Researcher: The site on this bacterial integrase SAM-like N-terminal domain-containing protein mixes greasy helical surface with charged and polar side chains. How does a minibinder cover the first while satisfying the second?

The target is: MNEQKQLSEVIDLWKIDKKQYVKKSSFSAYTLLIENHLLPNFGNKIAIEEADVQNFVFQKLETGLSHKTIKDILIVLKMILKFGAKNKWLQYTPFDIQFPTEREKHTIEVLTKSDQKK

The starting binder, our first template, is: QEEDEEESEEDLDERLDYLYNLFVRALQSRDPRIRARGRRGAEESLGPKAAEAIERLIEEEERRRRQ

The predicted pose of the binder on its target:
């Protein structure tokens, strides 16, 4: 028996901890990013390899996600991995992820302008 | 290096607060065009099931207020 945990188990513990330090709205958004992106791709992993993270980024770019959104997802992944490593449940090796040159995507700007027209 | 990551993490807390509230407001709008844009924004920014999940939370909160 060891201290090793799958990422899904580390996520559960991370959420209990993180919930205490952020607004309810932020926590709900973290949960959505985790459920839509991290759990399906990494939840059953005990080690997260740089190549797997790089492939994940290219996959999400193909679905149309912006660089900003994907970088935010990677920040959440790093938060969870650092938390798990601090508690000796998994190993975290910093990864160096390459993004192609960003051209443009501005979906959120459209929503904000419509909100203001009330 | 670790300090830089903490600053990025704090910025993310605030950015997600902003985005989530923006989508909540859009999904509560009486204007169906604003609701549709809110659904697309939530799906593109948070994930394909995000709009449905936010709508469910709005309904749950409205139910609590009626208690």
């Amino acid at each position: 028996m060891n201290e090793q945990k799958q990422l899904s188990e580390v996520i559960d513990l991370w959420k209990i901890d993180k919930k205490q330090y952020v607004k309810k709205s932020s926590f709900s958004a973290y949960t959505l990013l985790i459920e839509n992106h991290l759990l399906p791709n990494f939840g059953n992993k005990i080690a997260i390899e740089e190549a797997d993270v790089q492939n994940f980024v290219f996959q999400k770019l193909e679905t149309g996600l912006s660089h900003k959104t994907i970088k935010d997802i990677l920040i959440v992944l790093k938060m969870i991995l650092k938390f798990g490593a601090k508690n000796k449940w998994l190993q975290y090796t910093p990864f160096d992820i390459q993004f192609p040159t960003e051209r443009e995507k501005h979906t959120i700007e459209v929503l904000t302008k419509s909100d203001q027209k009330k | 290096q670790e300090e830089d990551e903490e600053e990025s993490e704090e910025d993310l807390d605030e950015r997600l607060d902003y985005l989530y509230n923006l989508f909540v407001r859009a999904l509560q709008s009486r204007d169906p065009r604003i609701r549709a844009r809110g659904r697309r924004g939530a799906e593109e920014s948070l994930g394909p099931k995000a709009a449905e999940a936010i709508e469910r939370l709005i309904e749950e909160e409205e139910r609590r207020r009626r208690q």

Modeller: All structures and binding effects here are computed estimates, untested by experiment. Each trial is compared with the template, the best design so far.

Researcher: Take L to Y at position 46 with P to K at position 48. Binder L46 lies against target L32 and L33, with a backbone hydrogen bond to H37; P48 rests on target N36. How does affinity respond?

Modeller: Predicted affinity falls sharply. Y46 keeps those contacts and adds target A29, while K48 finds no steady partner. The ring may be too bulky, but the mutations cannot be separated. The template stays.

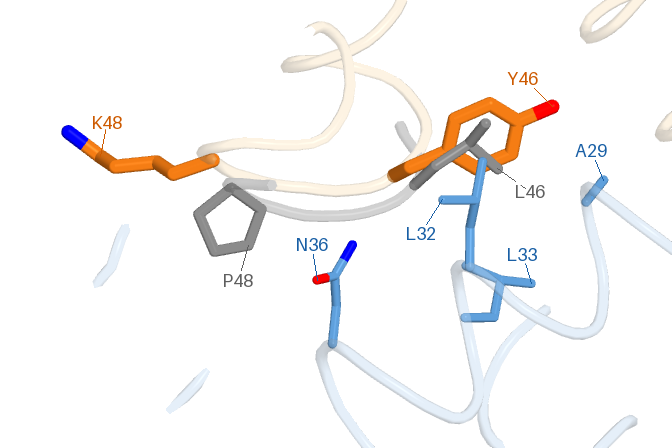
L to Y at position 46 and P to K at position 48 near target A29, L32, L33 and N36, with old side chains gray, new ones orange and target residues blue. Each close-up shows one of several predicted models, with close polar atoms joined by dashes; the discussion ignores those that don't recur across predictions.

Researcher: Binder R37, in helix 2, has no steady target contact. What does R to L at position 37 do for recognition?

Modeller: Modelled recognition looks essentially the same, so the template stays. L37 meets target L111, and binder R25 pairs with target D115, but these contacts outside the main site bring no evident benefit.

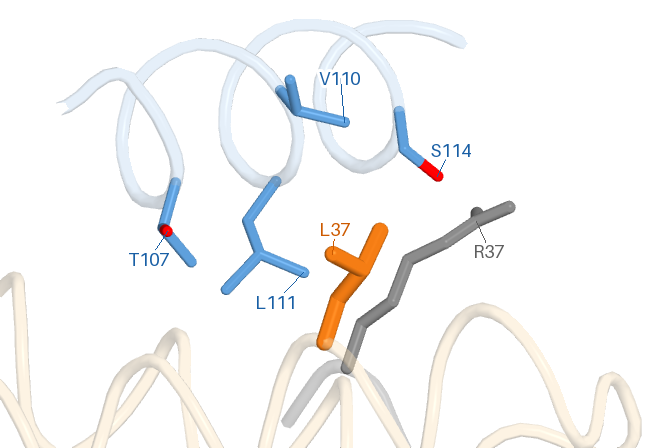
R to L at position 37, with target T107, V110, L111 and S114.

Researcher: Binder L12, in helix 1, sits against target Y30, D72 and I75. Is I to be tighter, looser or the same there, that is, L to I at position 12?

Modeller: Looser, by prediction, so leucine stays. I12 misses Y30, and binder E9 loses its salt bridge to target K82. Branching nearer the backbone probably spoils the fit.

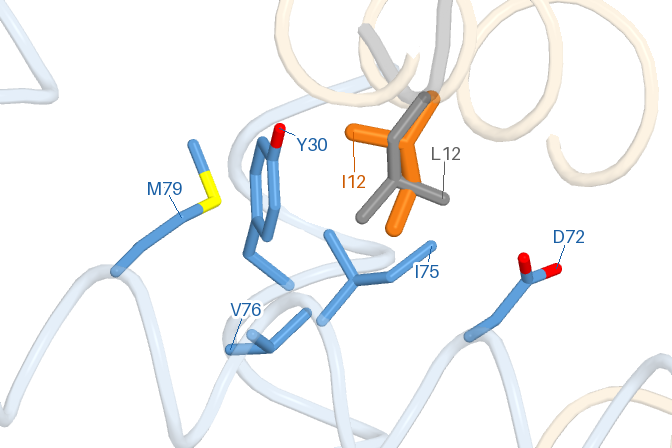
L to I at position 12, with target Y30, D72, I75, V76 and M79.

Researcher: Evaluate P to Q at position 48 with K to N at position 49. Both old residues contact target N36, K49 through its backbone.

Modeller: There is no discernible effect on computed affinity, and neither is kept. Q48 only grazes N36, while N49 preserves the hydrogen bond, which needs no particular side chain.

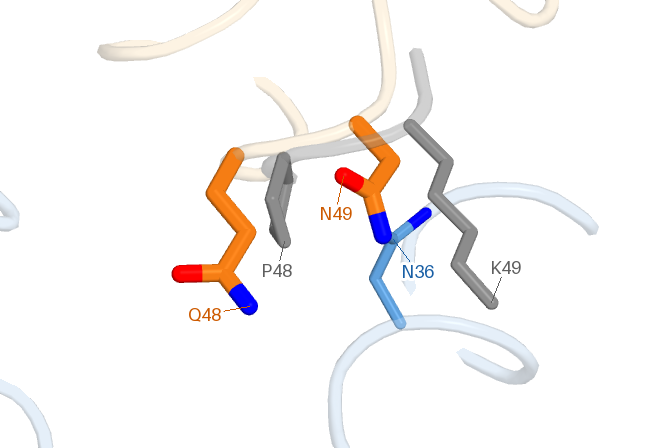
P to Q at position 48 and K to N at position 49, with target N36.

Researcher: Binder L19, in helix 1, lacks a steady target contact. How does L to A at position 19 affect recognition?

Modeller: Predicted recognition suffers, so L19 stays. A19 has no partner either, and binder L46 even gains target A29. The contacts don't explain this; perhaps leucine supports the binder's fold.

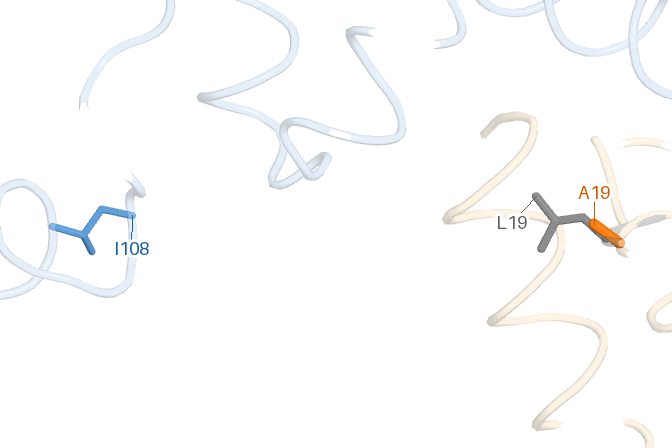
L to A at position 19, with target I108.

Researcher: Give a verdict on R to M at position 15 with A to L at position 50. Binder R15 forms a salt bridge with target D72, though it lies against like-charged K68. A50 skims target L32 and N36.

Modeller: Much looser in the prediction; the template stays. M15 touches D72 without the charge pairing. L50 contacts target L32, L33 and N36, while binder L46 loses L33. The missing bridge, crowding or both could be responsible.

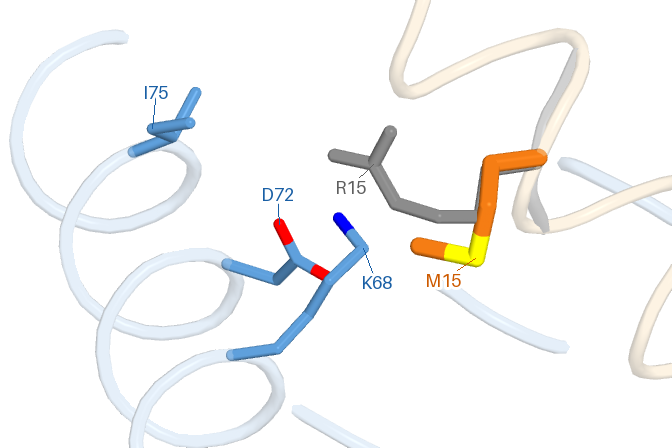
R to M at position 15, with target K68, D72 and I75.

Researcher: Binder L16 nestles against target A29, Y30 and L33. What happens to affinity with L to I at position 16?

Modeller: Expected affinity drops steeply, so leucine stays. I16 keeps those partners and adds target S26, while binder Y20 loses target L32. The contacts hardly explain the drop, but isoleucine's shape may suit this helical position poorly.

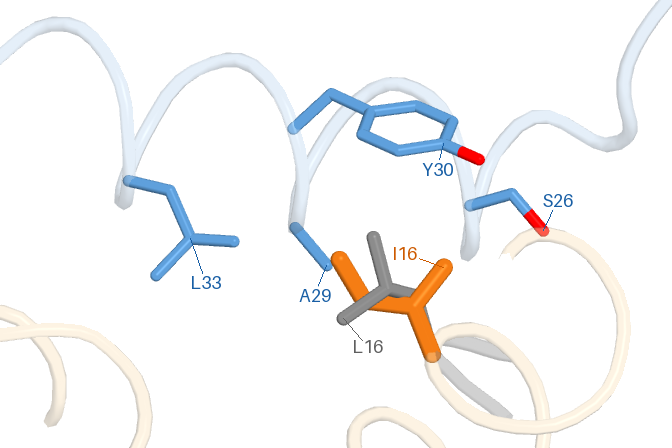
L to I at position 16, with target S26, A29, Y30 and L33.

Researcher: Binder F23 has no steady target partner. Does F to L at position 23 alter recognition?

Modeller: Predicted recognition is about the same, and the template stays. L23 just brushes target I108, and binder R37 meets target L111. That peripheral surface seems to add little.

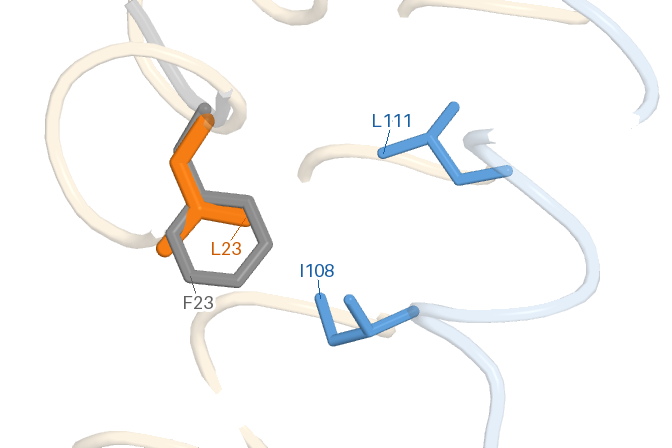
F to L at position 23, with target I108 and L111.

Researcher: Binder D17 makes a salt bridge to target K23 and a hydrogen bond to S25. Your verdict on D to T at position 17?

Modeller: Far looser, as modelled, so aspartate stays. T17 trades both for a hydrogen bond to target S26. A neutral hydroxyl probably cannot replace a carboxylate beside that lysine.

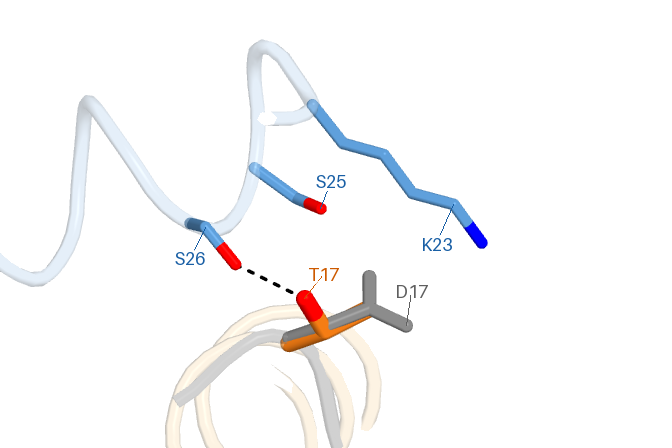
D to T at position 17, with target K23, S25 and S26.

Researcher: Evaluate A to S at position 50 alone, where helix 3's alanine lightly touches target L32 and N36.

Modeller: Predicted affinity increases, and this becomes the template. S50 hydrogen-bonds to N36. Binder L46 gains target A29 and a backbone bond to N36, although Y20 loses L32. Serine likely supplies a polar partner without crowding.

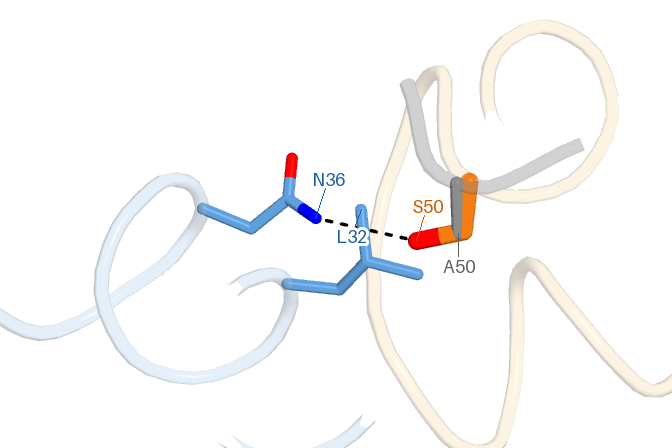
A to S at position 50, with target L32 and N36.

Researcher: How does recognition respond to E to D at position 7 with P to F at position 48? Binder E7 has no steady contact; P48 rests on target N36 and bonds to it through the backbone.

Modeller: Modelled recognition suffers badly; neither is kept. D7 remains unpartnered, F48 scarcely reaches N36, and binder L46 loses target A29. A disturbed loop or aspartate's weaker helix preference could contribute.

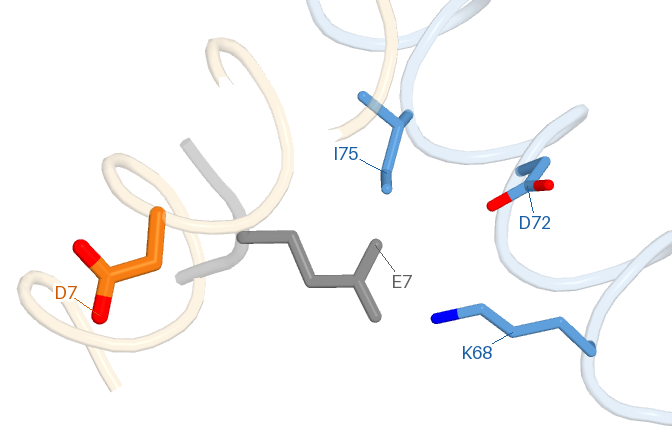
E to D at position 7, with target K68, D72 and I75.

Researcher: Binder S50 now hydrogen-bonds to target N36. Tighter, looser or the same with S to Y at position 50?

Modeller: Much looser, by prediction, so serine stays. Y50 lies on target L32 without that bond, and binder L46 loses target A29 and L32. The large ring apparently displaces its neighbour.

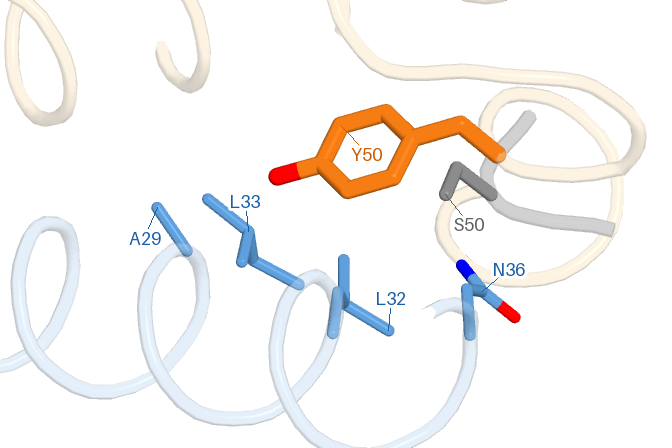
S to Y at position 50, with target A29, L32, L33 and N36.

Researcher: Evaluate L to F at position 46 with G to E at position 47. Binder L46 covers target A29, L32 and L33, with backbone bonds to N36 and H37, which G47 barely reaches.

Modeller: Computed affinity decreases greatly; the template stays. E47 gains a hydrogen bond to target H37 and a salt bridge to K60, but F46 loses A29 and the N36 bond. Either aromatic bulk or losing glycine's flexibility might outweigh the gains.

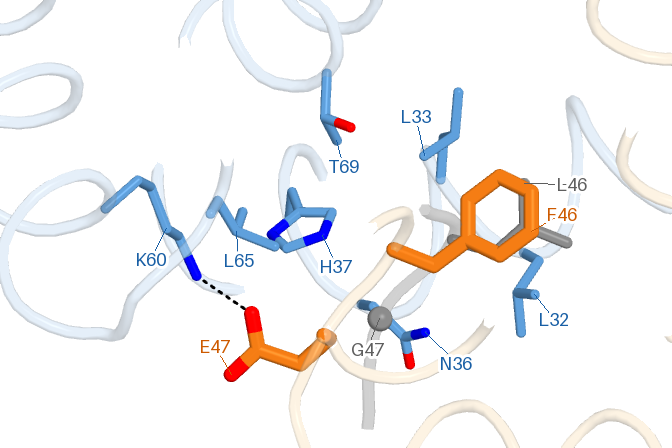
L to F at position 46 and G to E at position 47, with target L32, L33, N36, H37, K60, L65 and T69.

Researcher: What about recognition after E to R at position 7 with S to E at position 8? Neither old residue steadily contacts the target.

Modeller: Predicted recognition improves, and both enter the template. R7 has no steady partner, while E8 lies against target I75 and forms a salt bridge with K78. That pairing is a plausible reason, though neither mutation is isolated.

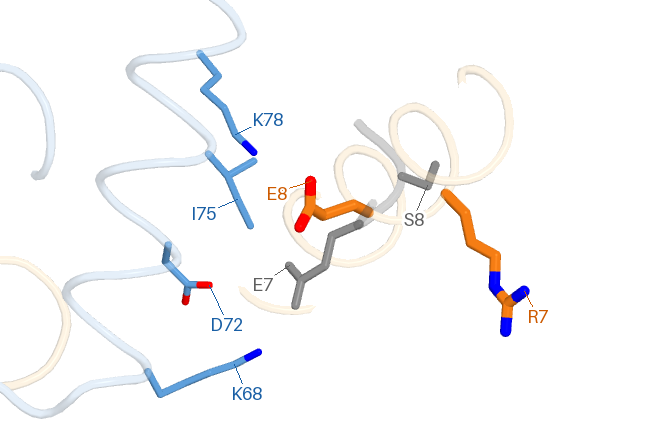
E to R at position 7 and S to E at position 8, with target K68, D72, I75 and K78.

Researcher: Binder D13 pairs with target K18, hydrogen-bonds to Y30 and makes a backbone bond to S26. Your verdict on D to K at position 13?

Modeller: The same, in the prediction, so the template stays. K13 loses K18 and Y30, keeps S26 and leans on target V22. The new packing may compensate, or the salt bridge may matter little.

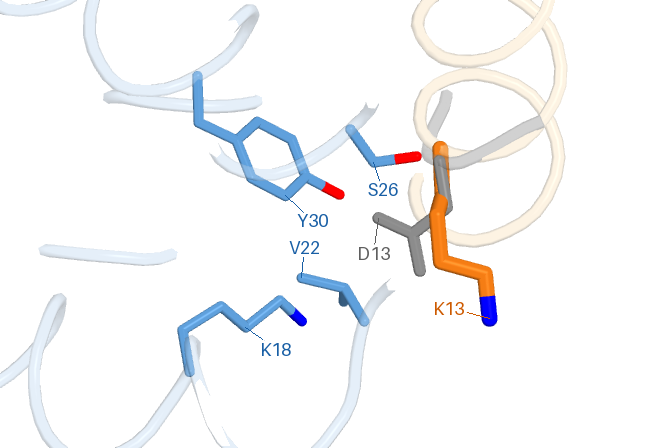
D to K at position 13, with target K18, V22, S26 and Y30.

Researcher: Evaluate P to E at position 48, where the loop proline rests on target N36.

Modeller: Expected affinity shows no discernible change, so proline stays. E48 makes a backbone bond to N36 while binder L46 loses its own, possibly an even exchange.

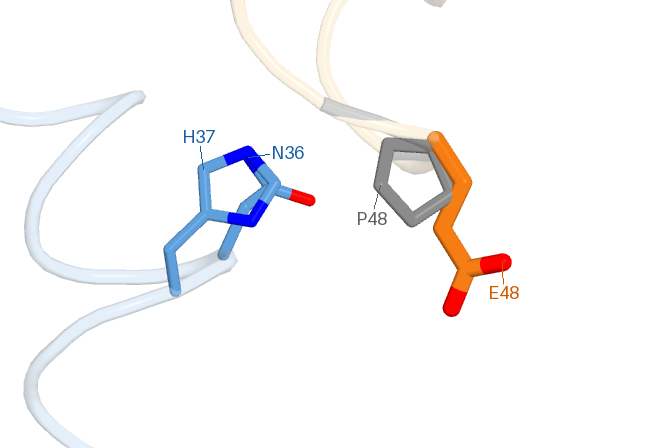
P to E at position 48, with target N36 and H37.

Researcher: Which design is best overall?

Modeller: The template carrying R7, E8 and S50, which has a confidently modelled interface and is predicted to bind better than the start: QEEDEEREEEDLDERLDYLYNLFVRALQSRDPRIRARGRRGAEESLGPKSAEAIERLIEEEERRRRQ

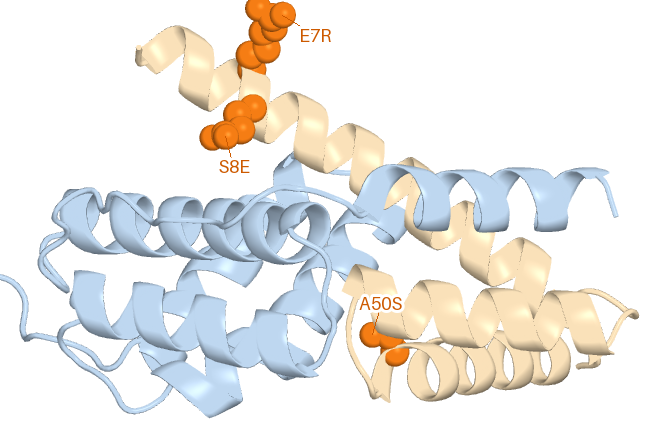
The whole final complex, with the target pale blue, the binder pale orange and side chains that differ from the start as orange spheres.

Researcher: What does this target want from a binder?

Modeller: The predictions favor leucine at binder positions 12 and 16, against the surface around target Y30, and keeping L19 despite its lack of contact. They favor aspartate at 17 for target K23 and a small hydroxyl at 50 for N36. From paired mutations, they more tentatively favor glutamate at 8 for target K78, R15 for D72, and L46 over L32 and L33, followed by G47.

Binder positions 13, 23, 37, 48 and 49 tolerate some substitutions. The predictions argue against isoleucine at 12 or 16, threonine at 17, tyrosine at 50 and probably aromatics at 46. Extra contacts seem to count for little if they disturb the central fit.